# Fitting a minibinder to a Nocardiopsis protein

The surface to be covered on this target, a putative nucleic acid-binding protein from Nocardiopsis, spans several helices and the loops beside them. It mixes aliphatic and aromatic side chains with polar and charged ones.

Target sequence: MRAAWIRTVPTDSLEFLHAFGVWSTRMSLKDDHNIGETMLCAYAELQGGTLVMDDRDARKTAERYGLPVCGTMRLVADACSRGDYTLAGASTLADTLRESGMRLPFAKGGFETWARAKKLLG

The binder has 63 residues, forming two helices and three strands.

Starting sequence: PTREERKAAIRAVLRFVSEIARRRPGPSFPVPYGGALVYVDPEGELHPQVEDEDAEEVIAELS

The two are predicted to dock like this:
Amino acid sequence: MRAAWIRTVPTDSLEFLHAFGVWSTRMSLKDDHNIGETMLCAYAELQGGTLVMDDRDARKTAERYGLPVCGTMRLVADACSRGDYTLAGASTLADTLRESGMRLPFAKGGFETWARAKKLLG
Amino acid sequence: PTREERKAAIRAVLRFVSEIARRRPGPSFPVPYGGALVYVDPEGELHPQVEDEDAEEVIAELS
């Protein structure tokens, strides 16, 4: 049983398969490297919404072809700004992502300073 | 990153989304999976990439 806030979306419609083909060309997809990003772009083009992606090349491609996209830490900072998440929780999340190998635009303990410098908290 | 490190990152992101979704029902709320991708539609429905085994395993653990 999936969590109530998670929904699976069908990916076998003709419209999706066509969009996937177009985005495969845009992403220069040759193997499984960016298949997830390619699927998300195709889906977002058909359904709307905002992409959250951290792969630099995929983000640039999505932006080039007009899709709204942001990175993970912007999303987290926006939640903090609305009062939906604590700065302490965001700092812990950033540390976990850094330990997984994710490159972040701030050093350990630097989330709040970075977010304020980018004017994301207020 | 190792598979366990990647799953830990996915788990952390999903906990974050779960907390936010419970506080703001309604508009979409985009969420990345550290290396696995998630799409949040304009209605707020979360759509994980179905071809990511690590994300599917973490989602199953949280269900």

Every structure and binding outcome here comes from computational prediction, not from measurement. Each step makes one or more substitutions in the best binder so far, called the reference. The first reference is the starting design, which the model cannot place on the target with confidence.

## Step 1: Position 45

From what the model says, E to W at position 45 likely has no effect on binding. A large aromatic replaces an acid on the binder's third strand, but neither version docks reliably. The substitution is not kept.

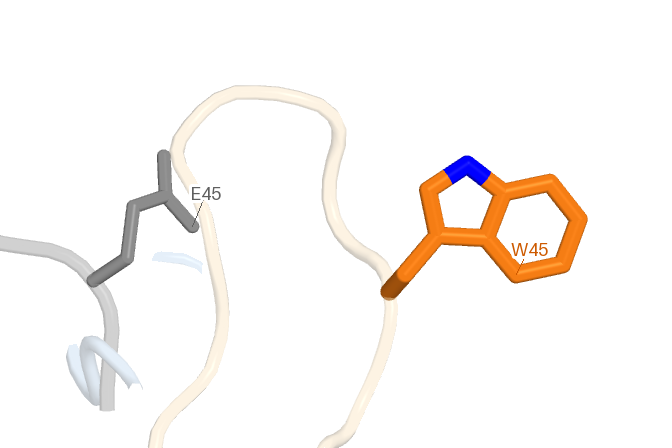
E to W at position 45, with the old binder overlaid on the new pose: the old side chain is gray, the new one orange, and target residues, blue elsewhere, are too distant to draw. Dashes in these pictures mark polar contacts in a single prediction; the discussion ignores those that don't recur across predictions.

## Step 2: Positions 19 and 20

With E to M at position 19 and I to K at position 20, binding is predicted to be impaired. The binder's first helix loses a charge at one position and gains one at the next. Its placement stays uncertain, so contacts cannot explain the decline. Both substitutions are dropped.

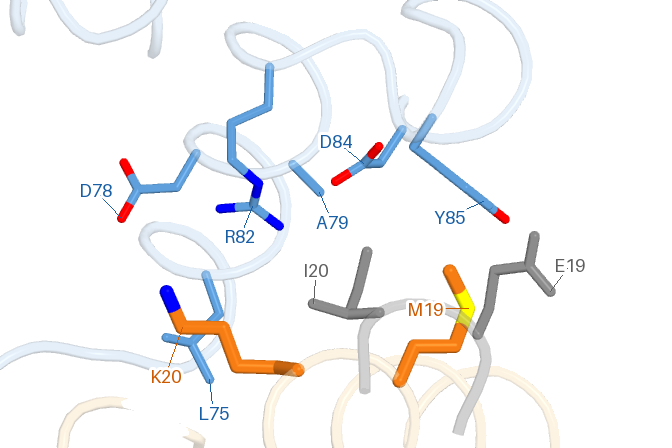
E to M at position 19 and I to K at position 20, with target L75, A79, R82, D84 and Y85.

## Step 3: Position 51

Carrying E to V at position 51, the modelled complex appears as stable as the reference. The new loop valine grazes target I35 and G36, perhaps too lightly to matter. The reference stays.

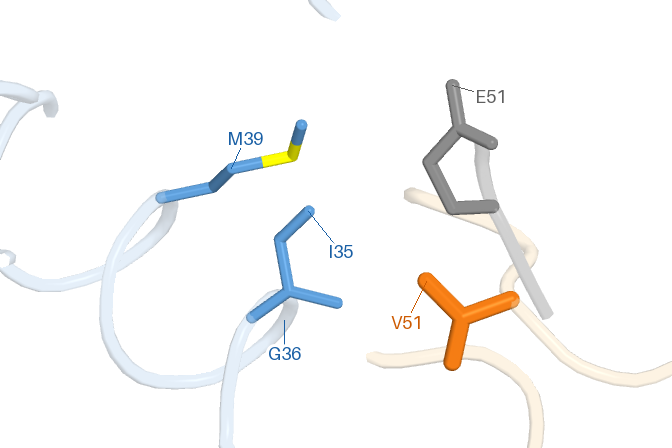
E to V at position 51, with target I35, G36 and M39.

## Step 4: Positions 12 and 23

Once A to D at position 12 and R to F at position 23 are made, the binder is expected to grip the target more loosely than the reference does. Aspartate generally suits a helix less well than alanine, but there is no trustworthy pose to show which of these first-helix substitutions matters. Neither is kept.

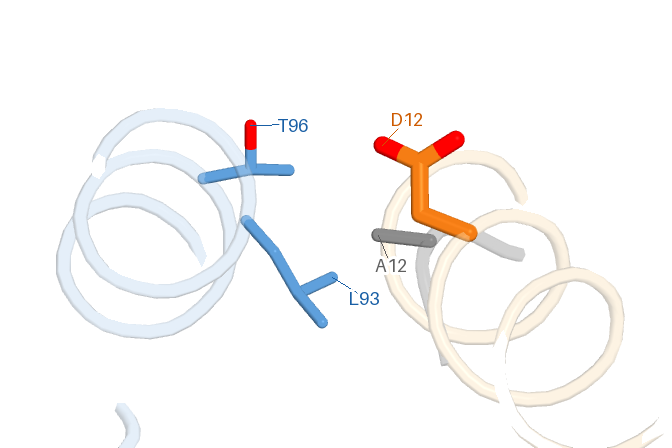
A to D at position 12, with target L93 and T96.

## Step 5: Positions 32, 37 and 47

With P to L at position 32, L to K at position 37 and H to Y at position 47, predicted binding resembles that of the reference. Binder L32 lies against target E37, L40 and M53 and forms a backbone hydrogen bond with target V52. Binder K37 meets target G36, and binder Y47 meets target R7. Plausible contacts need not add up to a better design, and the reference is unchanged.

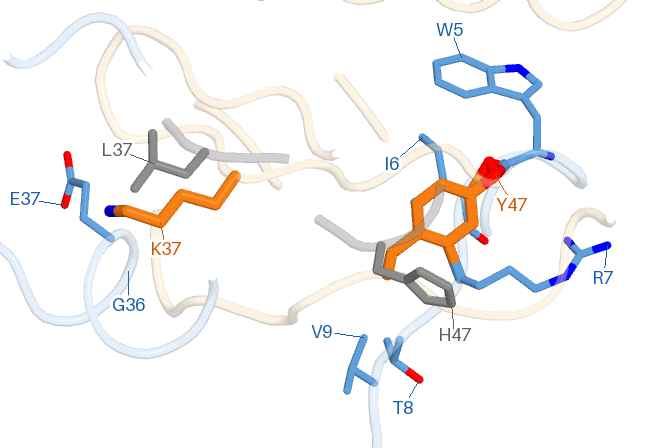
H to Y at position 47 and L to K at position 37, with target W5, I6, R7, G36 and E37.

## Step 6: Positions 1, 31 and 56

Relative to the reference, the variant with P to I at position 1, V to M at position 31 and E to F at position 56 is predicted to bind about the same. These scattered hydrophobic side chains leave the docking unresolved and are set aside.

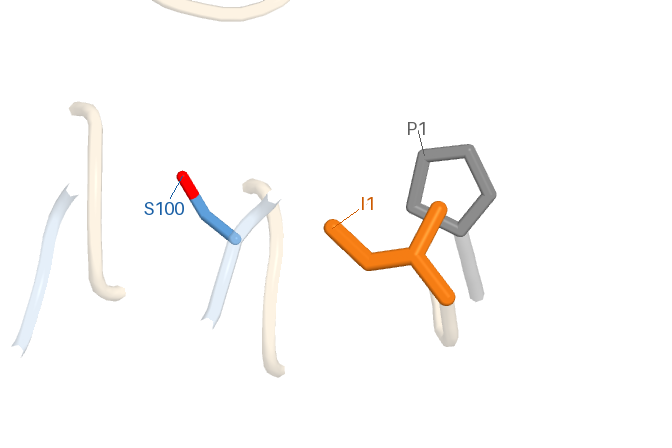
P to I at position 1, with target S100 and the old binder overlaid on the new pose.

## Step 7: Positions 39 and 48

According to the model, Y to E at position 39 with P to T at position 48 likely has no effect on binding. The binder's second and third strands change, but it still finds no definite place on the target. Neither substitution carries forward.

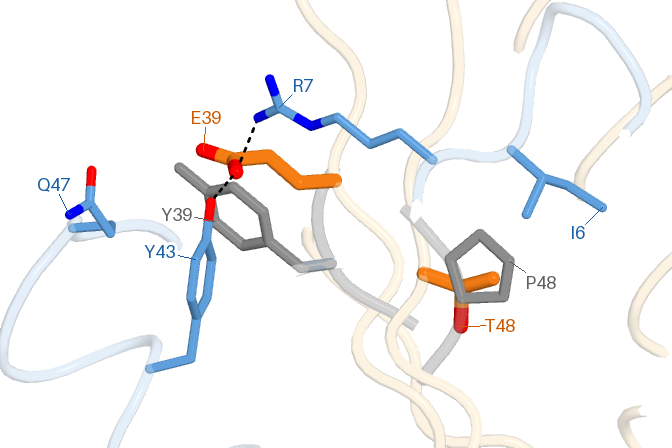
Y to E at position 39 and P to T at position 48, with target I6, R7, Y43 and Q47 and the old binder overlaid on the new pose.

## Step 8: Positions 32 and 49

Under P to L at position 32 and Q to L at position 49, predicted binding is improved. The binder now has a defined pose, in which its L49 rests on target Y43, a natural pairing of leucine with an aromatic ring. Binder L32 makes no consistent contact, though removing proline may help the first strand form. The credit cannot be divided, and both leucines enter the new reference.

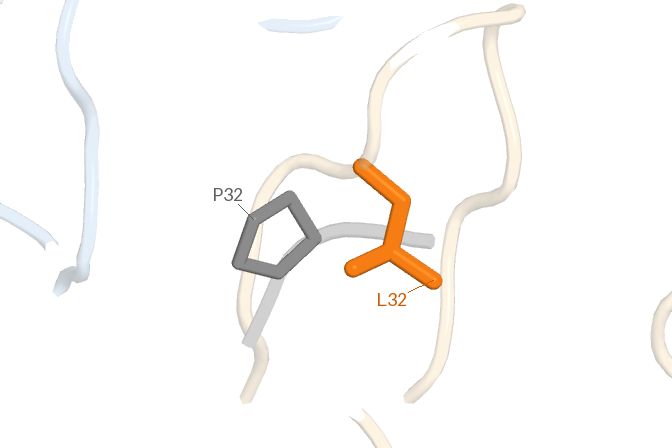
P to L at position 32, with the old binder overlaid on the new pose and no target residue near enough to draw.

## Step 9: Positions 39 and 49

Carrying Y to F at position 39 and L to E at position 49, the modelled complex appears far less stable than the reference. Both old side chains lean on target Y43, and the variant loses its defined pose. A charge in this hydrophobic contact is a plausible cause, although the missing tyrosine hydroxyl may also count. The pair is rejected.

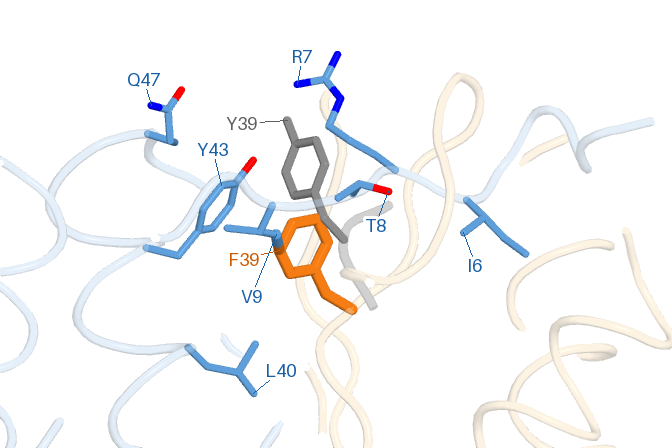
Y to F at position 39, with target I6, R7, L40, Y43 and Q47.

## Step 10: Positions 33, 39 and 43

Once Y to I at position 33, Y to L at position 39 and E to F at position 43 are made, the binder is expected to grip far more tightly than the reference does. Binder position 33 trades a light touch on polar target S100 for light touches on hydrophobic L97 and M102. Binder L39 keeps the contact with target Y43, while binder F43 has no lasting partner.

The pose shifts, bringing binder P1 onto target S100. Smaller strand side chains may let the binder seat better, but the local contacts hardly explain so large a gain. All three substitutions join the reference.

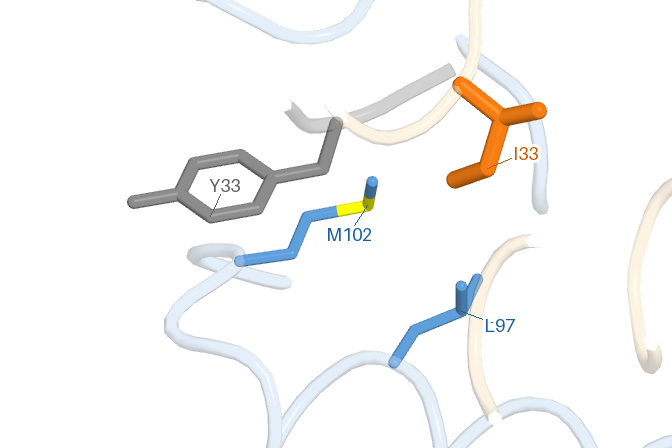
Y to I at position 33, with target L97 and M102 and the old binder overlaid on the new pose.

## Step 11: Positions 12, 37 and 49

With A to L at position 12, L to E at position 37 and L to Y at position 49, computed binding trails far behind that of the reference. In the reference, binder A12 sits against target T96, and binder L37 against target M39 and L40. Binder L49 covers target Y43 and has a backbone hydrogen bond to target T11.

The variant no longer docks reliably and is discarded. Glutamate is probably a poor match for two hydrophobic partners, and the two larger side chains may crowd the interface.

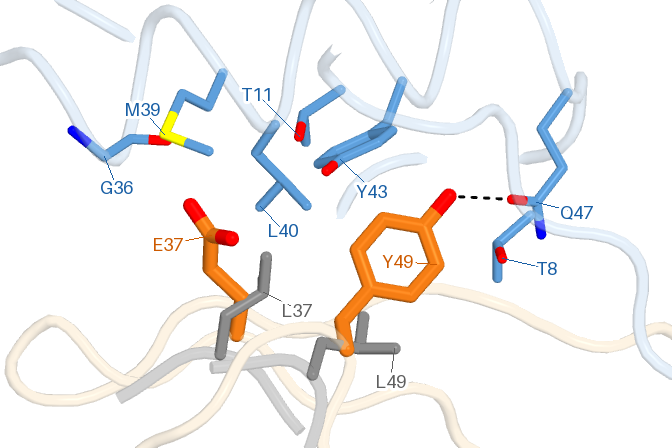
L to Y at position 49 and L to E at position 37, with target T11, G36, M39, L40 and Y43.

## Step 12: Positions 29, 32 and 49

Relative to the reference, the variant with F to L at position 29, L to S at position 32 and L to K at position 49 is predicted to bind worse. Binder L32 covers target G36, E37 and L40, of which serine retains only L40. Binder K49 still reaches target Y43.

The binder's first strand gains packing on target L51 and V52, along with backbone hydrogen bonds to V52. Lost hydrophobic bulk may outweigh those gains, and the reference stands.

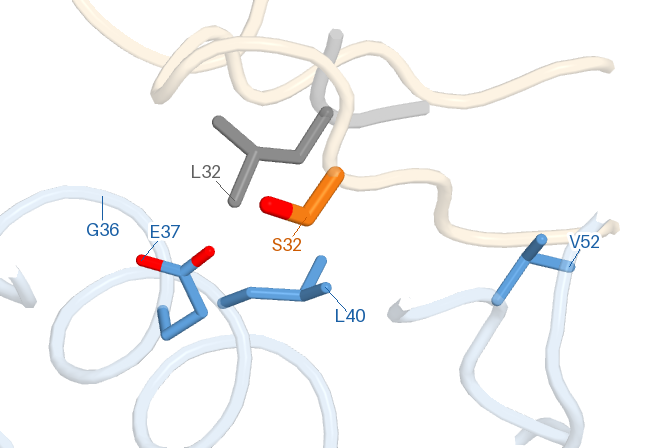
L to S at position 32, with target G36, E37, L40 and V52.

## Step 13: Positions 28 and 32

The model suggests that S to R at position 28 with L to H at position 32 likely diminishes binding. Where binder S28 only brushes target I6, arginine hydrogen-bonds to target Y43 and Q47. Histidine replaces leucine's packing with a hydrogen bond to target E37.

The binder also shifts: its I20 and F29 gain contacts, while its V13, R23 and R24 lose packing on target L97, D84 and R82, respectively. The new polar bonds may be a poor trade, since water competes for them. Neither substitution is kept.

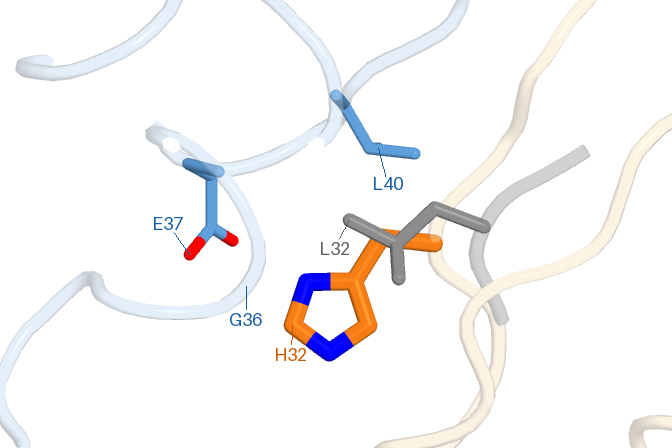
L to H at position 32, with target G36, E37 and L40.

## Step 14: Positions 16 and 29

Under F to Y at position 16 and F to V at position 29, predicted binding is severely impaired. Binder F16 occupies a largely hydrophobic pocket of target L75, V76, A79, Y85 and L93, whereas binder F29 has no regular target partner. The variant cannot be placed with confidence and is dropped. Burying a hydroxyl in that pocket could be costly, though shrinking position 29 might also disturb the binder's fold.

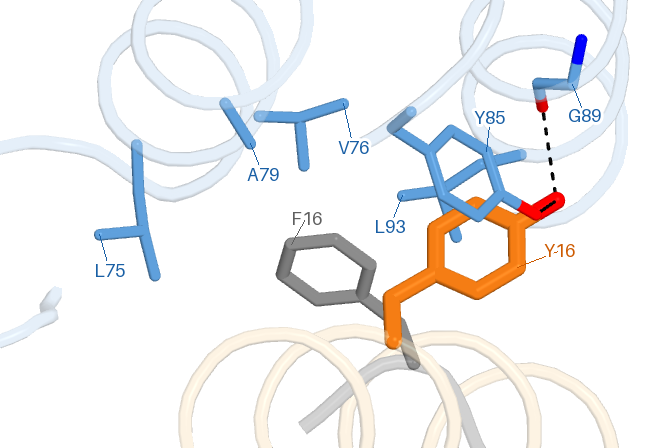
F to Y at position 16, with target L75, V76, A79, Y85 and L93.

## Step 15: Position 27

Carrying P to T at position 27, the modelled complex appears more stable than the reference. Proline rests on target I6, while threonine only skims target T50. As the pose shifts, however, binder S28 forms a backbone hydrogen bond with T50, binder F29 settles on the same residue, and binder V13 reaches target T72. Binder R24 loses its packing on target D84.

Releasing proline's backbone constraint probably lets this loop line up with the target. T27 becomes part of the reference.

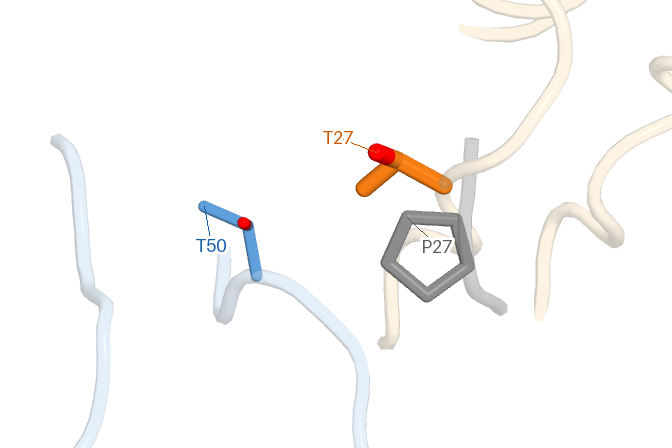
P to T at position 27, with target T50 and the old binder overlaid on the new pose.

## Step 16: Positions 26 and 28

Once G to W at position 26 and S to Y at position 28 are made, the binder is expected to grip far more loosely than the reference does. Tryptophan finds no stable partner. Tyrosine gives up the backbone bond to target T50 for glancing contacts around it, and the shifted binder loses packing of its V13 on target T72 and its P30 on target T50. This loop may need small or flexible residues, and it stays as it was.

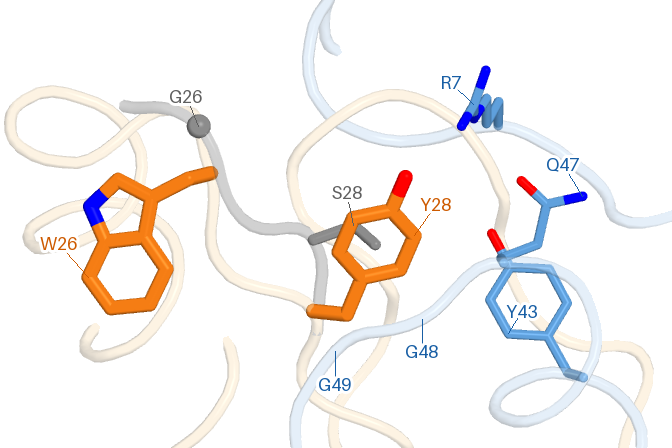
S to Y at position 28 and G to W at position 26, with target R7, Y43, Q47, G48 and G49.

## Step 17: Position 24

With R to S at position 24, predicted binding resembles that of the reference. Binder R24 forms a salt bridge with target D84 but also presses against the positively charged target R82. Serine loses both the attraction and the repulsion, which may roughly cancel. Arginine stays.

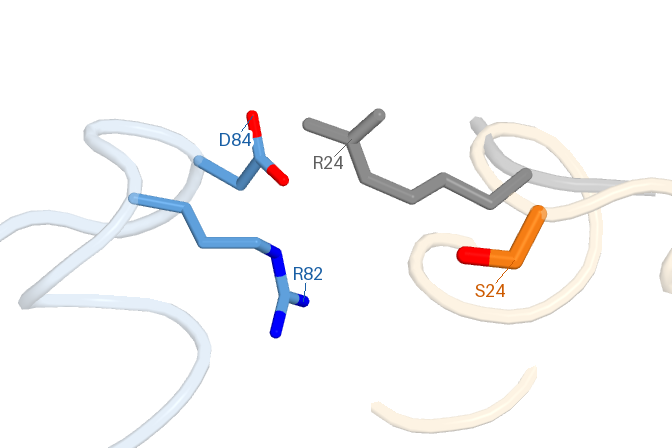
R to S at position 24, with target R82 and D84.

## Step 18: Position 43

Relative to the reference, the variant with F to W at position 43 is predicted to bind about the same. Binder F43 by now lies against target R2 and W5. Tryptophan does not hold those contacts, while binder H47 gains one with target I6, possibly compensating. Phenylalanine is retained.

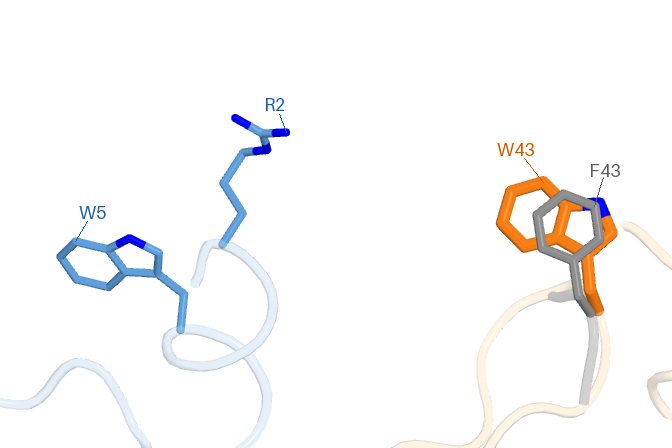
F to W at position 43, with target R2 and W5.

## Step 19: Positions 30, 43 and 50

From what the model says, combining P to L at position 30, F to D at position 43 and V to A at position 50 likely leaves binding unchanged. Like proline, binder L30 covers target L40, Y43 and L51 and bonds to the backbone of target V52. It adds packing on target A44 and a backbone bond to target T50.

The other two substitutions give up target R2, W5 and M39, while binder L32 and L39 slip off target M53 and Y43. Gains and losses may balance, and the reference holds.

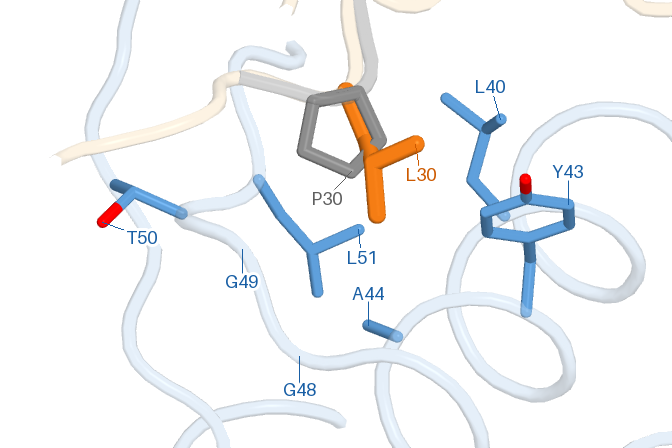
P to L at position 30, with target L40, Y43, A44, T50 and L51.

## What this target wants from a binder

The best design is the one from step 15, predicted to bind far better than the start and with a confidently modelled interface. It differs from the start in carrying T27, L32, I33, L39, F43 and L49.

Final sequence: PTREERKAAIRAVLRFVSEIARRRPGTSFPVLIGGALVLVDPFGELHPLVEDEDAEEVIAELS

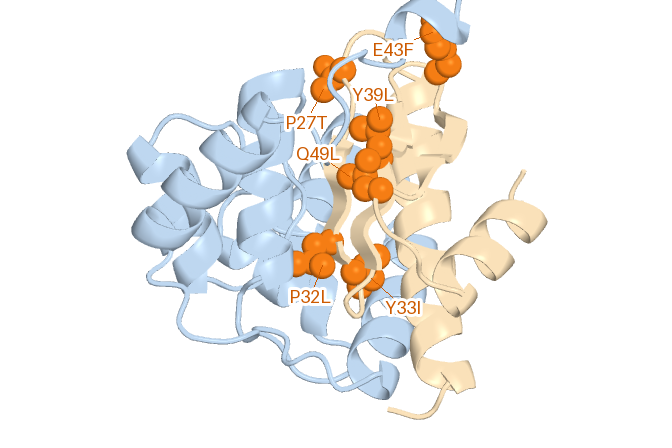
The whole final complex, with the target pale blue, the binder pale orange and side chains that differ from the start as orange spheres.

The predictions favor hydrophobic cover for two patches. On one, the binder's first helix places F16 in the pocket around target L75 and L93, and V13 on target T72 and L97. Binder R23 and R24 add salt bridges to target D84 nearby. On the other, binder P30, L32, L37, L39 and L49 cover the target helix from G36 to Y43, where medium-sized aliphatic side chains appear to suit best.

They also favor backbone pairing, with binder S28 bonded to target T50 and binder P30 and L32 to target V52. Threonine in place of proline at binder position 27 appears to help this alignment, and it is the only gain traced to a single substitution. Binder positions 24 and 43 are tolerant of change.

The predictions argue against acids at binder positions 37 and 49, polar replacements for L32, a hydroxyl on F16, and bulky aromatics at positions 26 and 28. Each of these comes with other substitutions, so the individual warnings remain inferences.